# Editing a minibinder against E. coli YjdI

The starting design is an 88-residue minibinder that lays its β-sheet against YjdI, an uncharacterized protein from Escherichia coli O157:H7.

Target: MDQALLDGGYRCYTGEKIDVYFNTAICQHSGNCVRGNGKLFNLKRKPWIMPDEVDVATVVKVIDTCPSGALKYRHK

Starting binder: GPPAILEVFVIPEKDGKHVVAAVMDEDGDVKALTLPNKKFSKKDREEFRKLIKEFVKEKGRKVSDKDVDRAIDEVDSKGEKKVTLLVN

The two are predicted to dock like this:
Amino acid sequence: MDQALLDGGYRCYTGEKIDVYFNTAICQHSGNCVRGNGKLFNLKRKPWIMPDEVDVATVVKVIDTCPSGALKYRHK
Amino acid sequence: GPPAILEVFVIPEKDGKHVVAAVMDEDGDVKALTLPNKKFSKKDREEFRKLIKEFVKEKGRKVSDKDVDRAIDEVDSKGEKKVTLLVN
Repeated sequence: MDQALLDGGYRCYTGEKIDVYFNTAICQHSGNCVRGNGKLFNLKRKPWIMPDEVDVATVVKVIDTCPSGALKYRHK
Repeated sequence: GPPAILEVFVIPEKDGKHVVAAVMDEDGDVKALTLPNKKFSKKDREEFRKLIKEFVKEKGRKVSDKDVDRAIDEVDSKGEKKVTLLVN
């Protein structure tokens, strides 16, 4: 886990090969990430972010296209 | 103690016909439902109100019906909108 992200208000969603971090306070809810990949992001699911539902390259690509900084990732 | 902060928001789905209407806390816990992408019907408002009140109750908090209805009114439009809801 990346302690600096946790200290910055991000919550960690753990995967086997990659972790996704999300910060509610930064998020503008633009929908780009949710609409970009419904297997990775699904607001009607608990937890709503599941990194292991897609390959690592897909996680990286989807998050890199999100401009707000509310989403980060860390490889394991 | 200080009030908790919730975000109430809608996100259009790719089909252009639906929105995901949601409430999320500071920790990223969320409840959501799918509603038509139009001004909320009376039934859809009632469902969204119920979802928000259940979420607030699950967090051990309280919120007035007036504040919930105001939050729903503010997001009741097409497009991506959010509003902050303070709960006690």

Binder F9, V20, M24, V30 and A32 cover a largely hydrophobic patch around target F22, H29, L43 and W48. Polar contacts reach target R11, R35 and K44. All structures and binding effects here are computed, and none has been tested experimentally. Each candidate is built from and compared with the best design so far, the parent sequence.

## 1. G28→S, E80→P

The backbone of binder G28 hydrogen-bonds to target T24 and W48, and binder E80 forms a salt bridge with target R35. Where these edits are made, predicted affinity falls sharply. No reliable pose emerges. Proline may distort its loop besides removing the charge, but the edits aren't separated here.

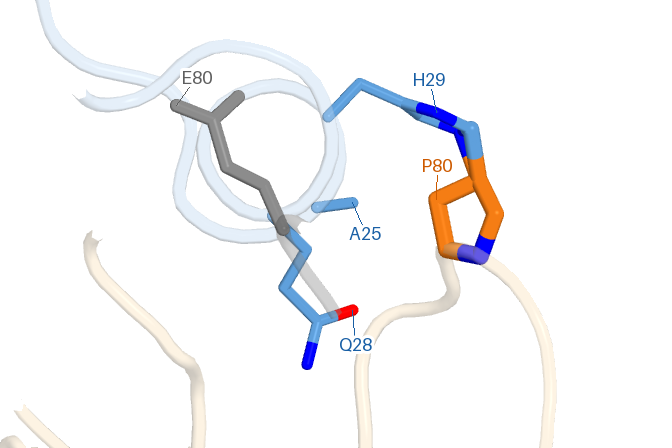
E80→P near target A25, Q28 and H29, with the old binder overlaid on the new pose (old side chain gray, new orange, target blue). In every panel, a dashed line is a polar contact in that particular model; the text counts only contacts that most of the models share.

## 2. I11→L, D25→V, D29→Q, V30→L

Binder I11 rests on target G31, D25 grazes target T24, D29 pairs with target R11, and V30 contacts target L43 and W48. The four edits together: a much worse predicted binder. Its placement is uncertain. Losing a salt bridge and changing the branching of packed side chains could both contribute.

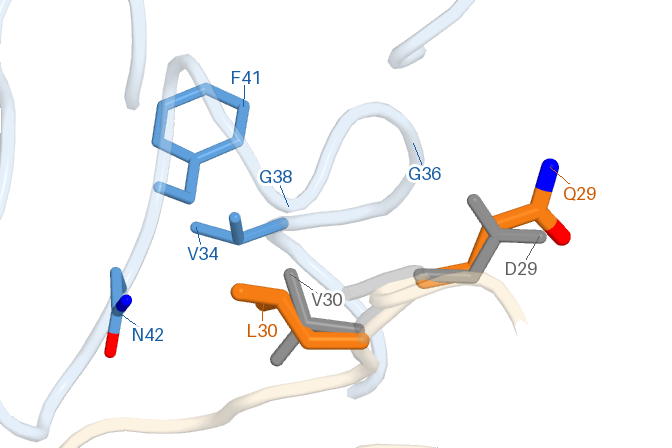
V30→L and D29→Q near target V34, F41 and N42, with the old binder overlaid.

## 3. F9→W, A32→S

Binder F9 lies against target H29 and L43, and A32 also touches that leucine. The variant shows poorer predicted binding. W9 leaves target H29 for F22 and W48, S32 bonds to the target L43 backbone, and binder V20 and M24 lose some packing. The larger ring may crowd its neighbors.

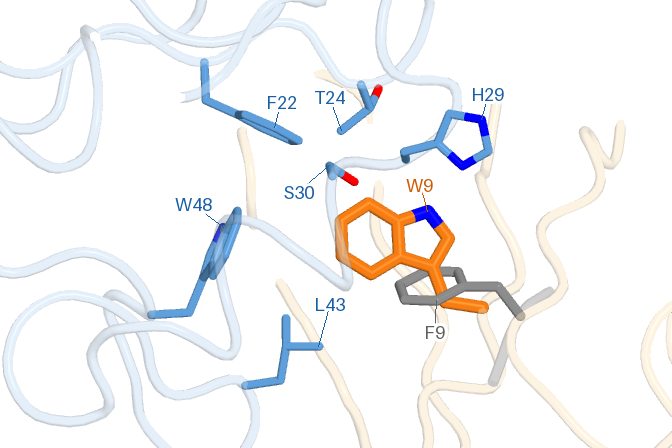
F9→W among target F22, H29, L43 and W48.

## 4. V20→I, E80→S

Binder V20 touches target L43, while E80 pairs with target R35. As a result of these edits, predicted affinity is neither gained nor lost, and the parent sequence stays. I20 keeps the leucine contact and S80 has no steady partner, suggesting that this salt bridge is dispensable.

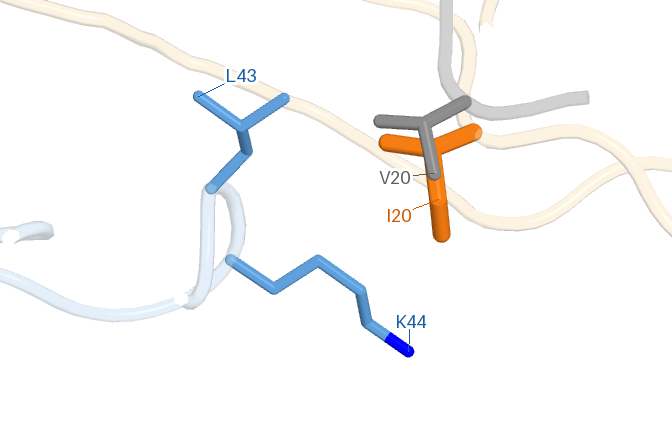
V20→I beside target L43 and K44.

## 5. A32→L, E80→T

Binder A32 sits against target L43, and E80 reaches target R35. This pair versus the parent sequence: a large predicted advantage to the parent. The variant finds no dependable pose. Since the previous candidate tolerates losing E80, the extra bulk at binder position 32 is the likelier cause.

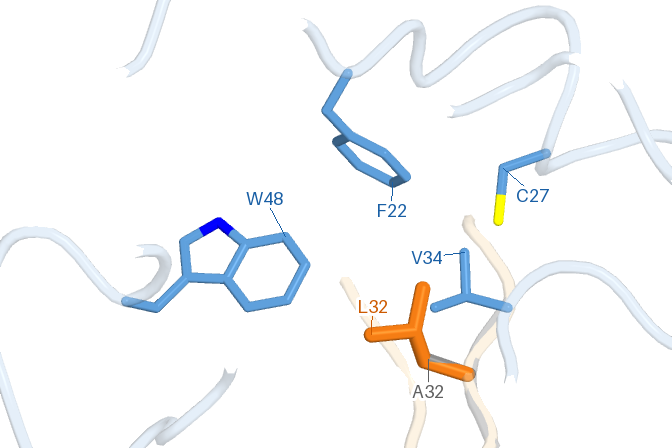
A32→L near target F22, C27, V34 and W48, with the old binder overlaid.

## 6. E7→D, L33→E

Binder E7 only brushes target H29, as L33 does target K44. These strand edits strengthen predicted binding, and both are carried forward. D7 now lies against target H29 and hydrogen-bonds to it, while E33 has no steady partner. The shorter acid plausibly meets the histidine better, though its effect isn't isolated.

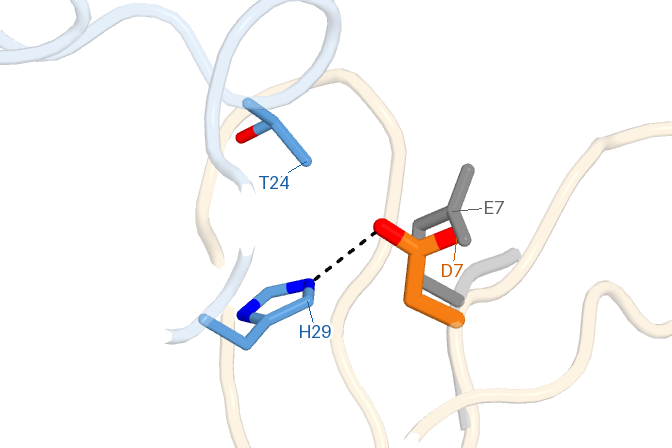
E7→D beside target T24 and H29.

## 7. F9→Q, V20→W, D29→W, A32→Q

Binder F9, V20 and A32 surround target L43, and D29 pairs with target R11. Where all four are replaced, predicted affinity drops steeply. No convincing complex forms, perhaps because polar and oversized side chains spoil the snug, nonpolar seat for that leucine.

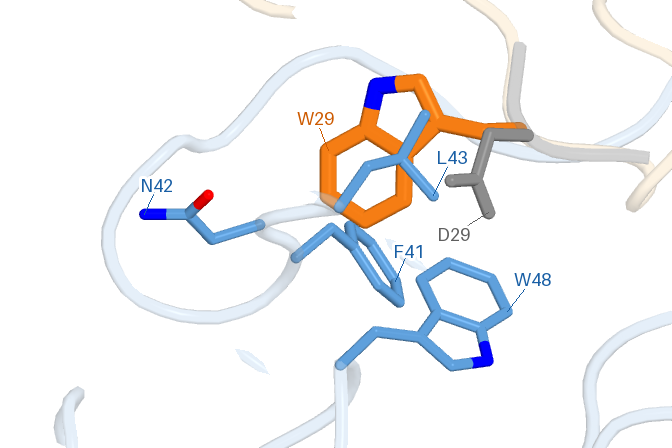
D29→W near target F41, N42, L43 and W48, with the old binder overlaid.

## 8. M24→T, T34→Y

Binder M24 nestles among target F22, T24, H29 and W48, while binder T34 hydrogen-bonds to target K44. This pair: a far worse predicted binder. There is no trustworthy pose to inspect. Threonine probably can't fill the space that long, flexible methionine does, but the tyrosine may also hurt.

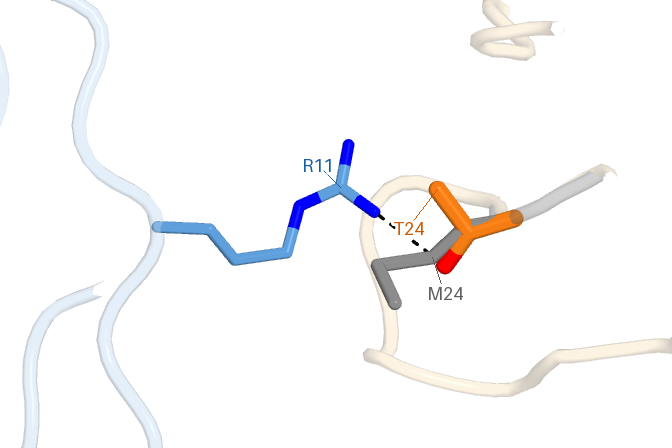
Binder M24→T near target R11, with the old binder overlaid.

## 9. V30→Y, T34→E

Binder V30 contacts target L43 and W48, and T34 bonds to target K44. The variant shows poorer modelled binding. Y30 adds contacts with target R45 and K46, and E34 forms a salt bridge with target K44, yet binder D7 and F9 lose target H29. Gains on one edge seem to pull the sheet off the other.

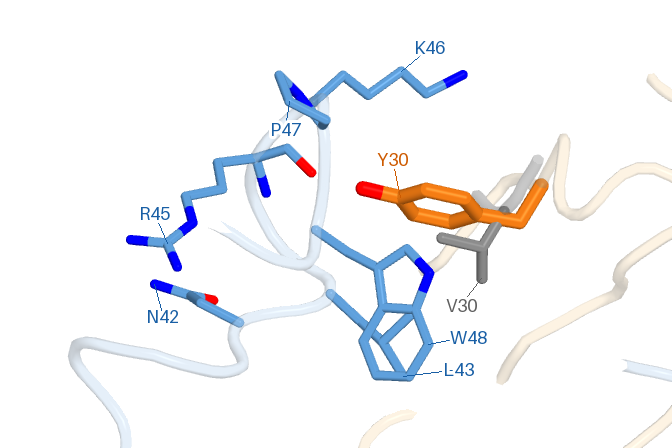
V30→Y among target L43, R45, K46 and W48.

## 10. F9→T, A32→W

Binder F9 spans target H29 and L43, with A32 also against the leucine. As a result of these edits, much predicted affinity is lost. The pose becomes unreliable. A cavity at binder position 9 and a clash at 32 are both plausible.

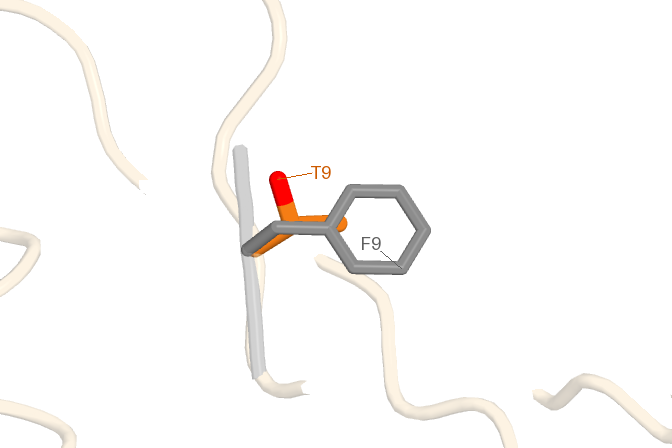
F9→T with the old binder overlaid and no target residue close enough to draw.

## 11. D7→N, E33→H, F40→L, E46→K

Binder D7 bonds to target H29, and the other three have no steady contact. These edits versus the parent sequence: a predicted tie, so none is kept. N7 loses the hydrogen bond, while binder K82 regains one to the target C27 backbone. The aspartate's bond may therefore be modest or replaceable.

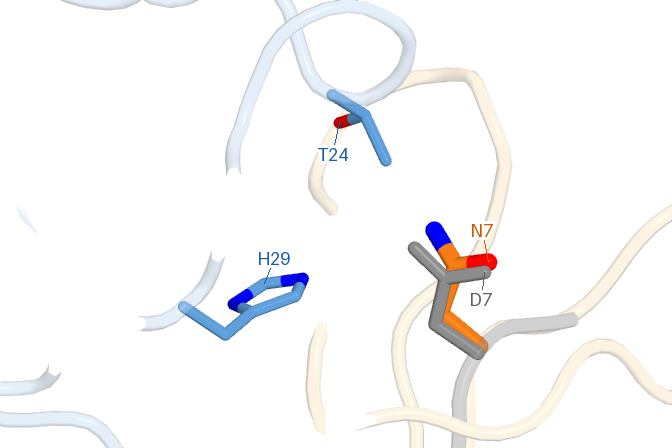
D7→N beside target T24 and H29.

## 12. F9→W, G28→D

Binder F9 touches target H29 and L43, and the G28 backbone bonds to target T24 and W48. These enlargements greatly weaken predicted binding. W9 keeps its partners and D28 contacts target R11, Y13, F22 and T24, but binder D29 loses its salt bridge. Burying a carboxylate beside aromatic rings may be costly, and tryptophan is also suspect after candidate 3.

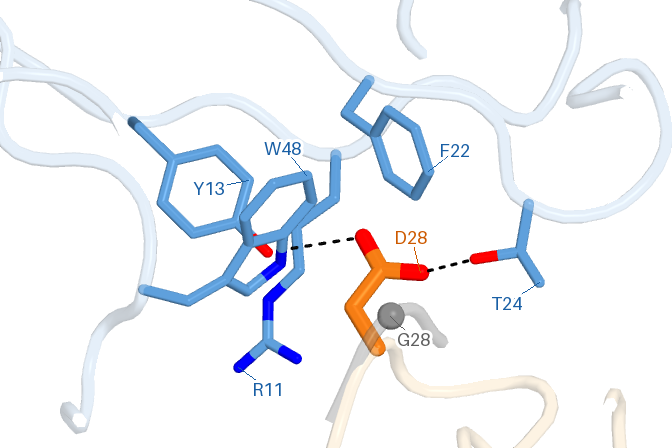
G28→D among target R11, Y13, F22, T24 and W48.

## 13. D7→H, V10→A, R49→K, S77→E

Of these binder residues, only D7 has a steady partner, target H29. Where the edits are made, predicted affinity is preserved, and the parent sequence stays. H7 moves to target T24 while binder I11 picks up target H29 and V34, which may compensate.

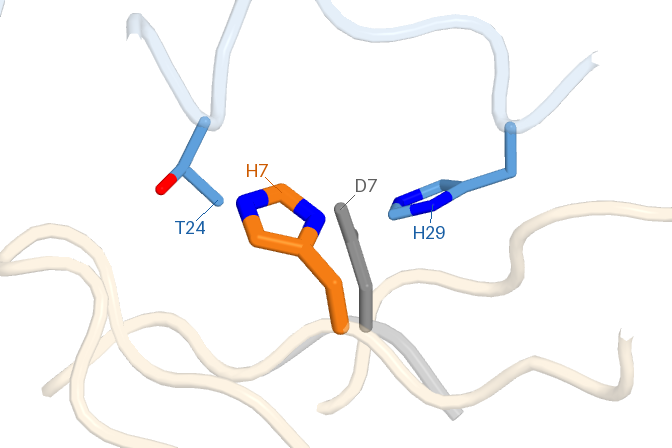
D7→H beside target T24 and H29.

## 14. V20→T, G28→S

Binder V20 rests on target L43, and G28 holds target T24 and W48 through its backbone. This pair: a better predicted binder, and the new parent sequence. T20 retains the leucine contact. S28 keeps the backbone bonds, touches target F22 and adds hydrogen bonds to target Y13 and W48. A small, neutral hydroxyl seems to suit these polar aromatic groups, which points to proline as the problem in candidate 1.

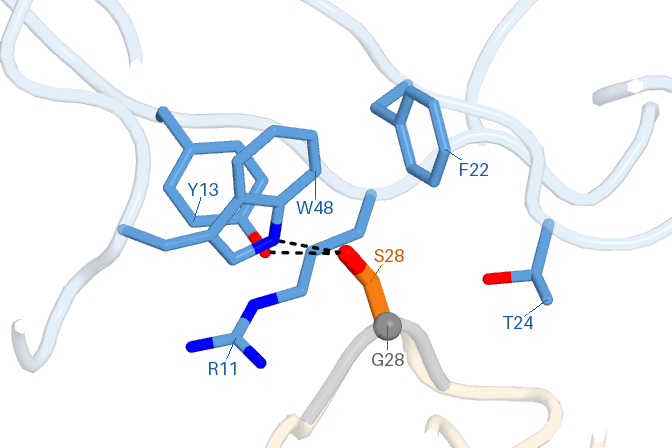
G28→S among target R11, Y13, F22, T24 and W48.

## 15. E26→K, E46→K, R49→K, T84→P

Binder E26 grazes target T24, and the rest lack steady contacts. The variant shows essentially unchanged predicted binding and isn't kept. K26 still only skims the threonine, consistent with these positions contributing little directly.

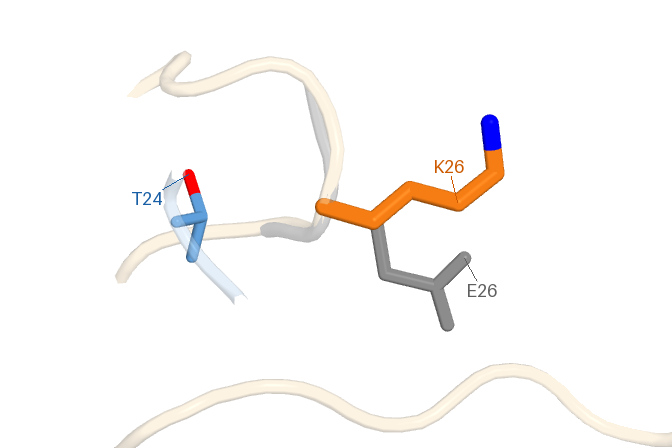
E26→K beside target T24.

## 16. F9→W, T20→I, S28→G, A32→S

Binder F9, T20 and A32 touch target L43, while the S28 hydroxyl bonds to target Y13 and W48. As a result of these edits, predicted affinity is lost. The leucine stays covered, but G28 offers only backbone bonds, and binder P12 and K14 release target R35. The missing hydroxyl may matter, though F9→W with A32→S also fares worse in candidate 3.

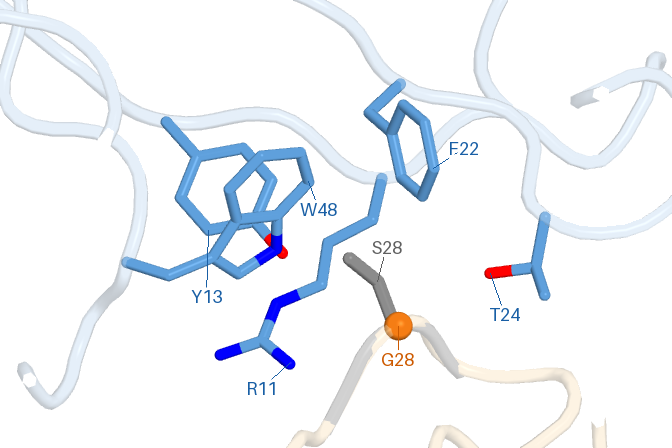
S28→G among target R11, Y13, F22, T24 and W48.

## 17. D7→Y, P12→E, V30→F, K82→L

Binder D7 and K82 contact target H29, P12 bonds through its backbone to target R35, and V30 touches target L43 and W48. These edits versus the parent sequence: a large predicted advantage to the parent. E12 gains a salt bridge to target R35 and F30 reaches target K46, but binder Y7, L82 and F9 all miss target H29. As in candidate 9, a ring at position 30 may displace the sheet.

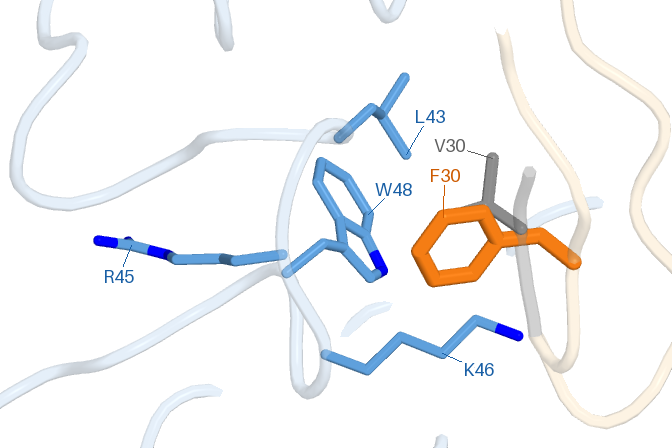
V30→F among target L43, R45, K46 and W48.

## 18. D7→H, V10→A, S77→V, T84→P

Binder D7 bonds to target H29, while the others have no lasting contact. These scattered edits slightly weaken predicted binding. H7 hardly reaches target H29, and binder M24 loses it too. Since H7 is tolerated in candidate 13, it can't clearly take the blame.

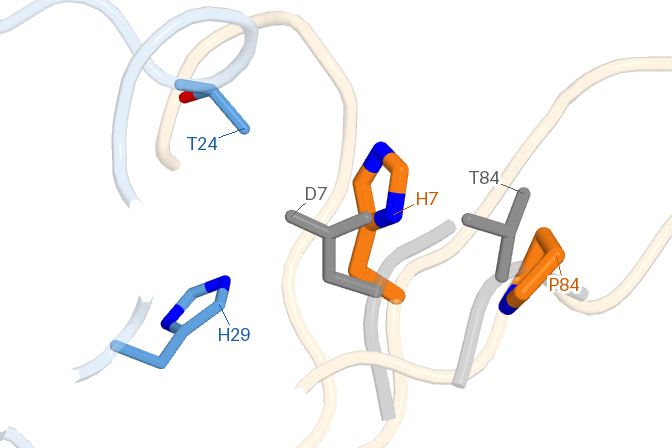
D7→H and T84→P with target T24 and H29.

## 19. V10→A, E26→K, K31→E, S77→V

Binder E26 brushes target T24, and V10, K31 and S77 have no steady partners. Where these edits are made, predicted affinity climbs, and all four are kept. E31 forms a salt bridge with target K46. Turning a like charge into an opposite one is the likeliest explanation, although no candidate tests it alone.

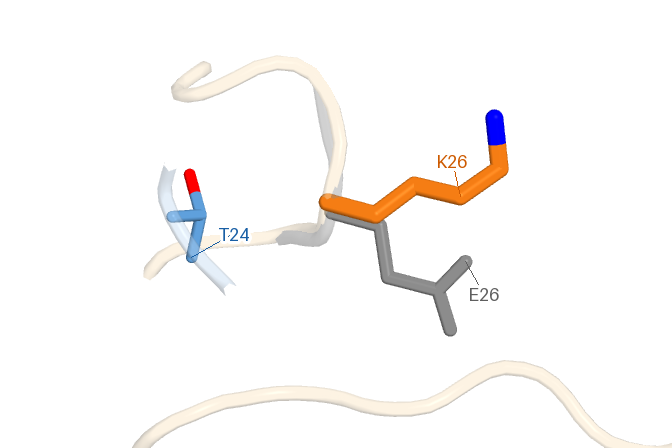
E26→K beside target T24.

## The resulting design

Candidate 19 is the best overall and is predicted to bind far better than the start. It carries E7→D, V10→A, V20→T, E26→K, G28→S, K31→E, L33→E and S77→V.

Final binder: GPPAILDVFAIPEKDGKHVTAAVMDKDSDVEAETLPNKKFSKKDREEFRKLIKEFVKEKGRKVSDKDVDRAIDEVDVKGEKKVTLLVN

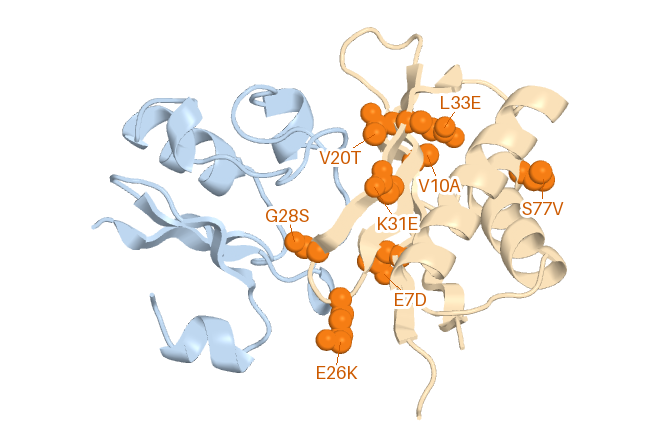
The final complex, with the target pale blue, the binder pale orange and side chains that differ from the start as orange spheres.

## What YjdI wants from a binder

The predictions favor a closely fitted hydrophobic center: binder F9 across target H29 and L43, M24 against target F22 and W48, and compact V30 and A32 beside target L43. Binder position 20 accepts valine, isoleucine or threonine, all β-branched.

Around that center, they favor a small hydroxyl at binder position 28 for target Y13 and W48, and acids at binder positions 13, 29 and 31 for target K44, R11 and K46, respectively. Binder D7 suits target H29, though asparagine and histidine appear at little or no predicted cost.

The predictions disfavor candidates with bulk at binder positions 30 or 32, replacements for F9 or M24, aspartate at 28 or proline at 80. Each comes alongside other edits, so these are inferences. Be wary, too, of new contacts at the rim that come at the expense of packing on target H29 and L43.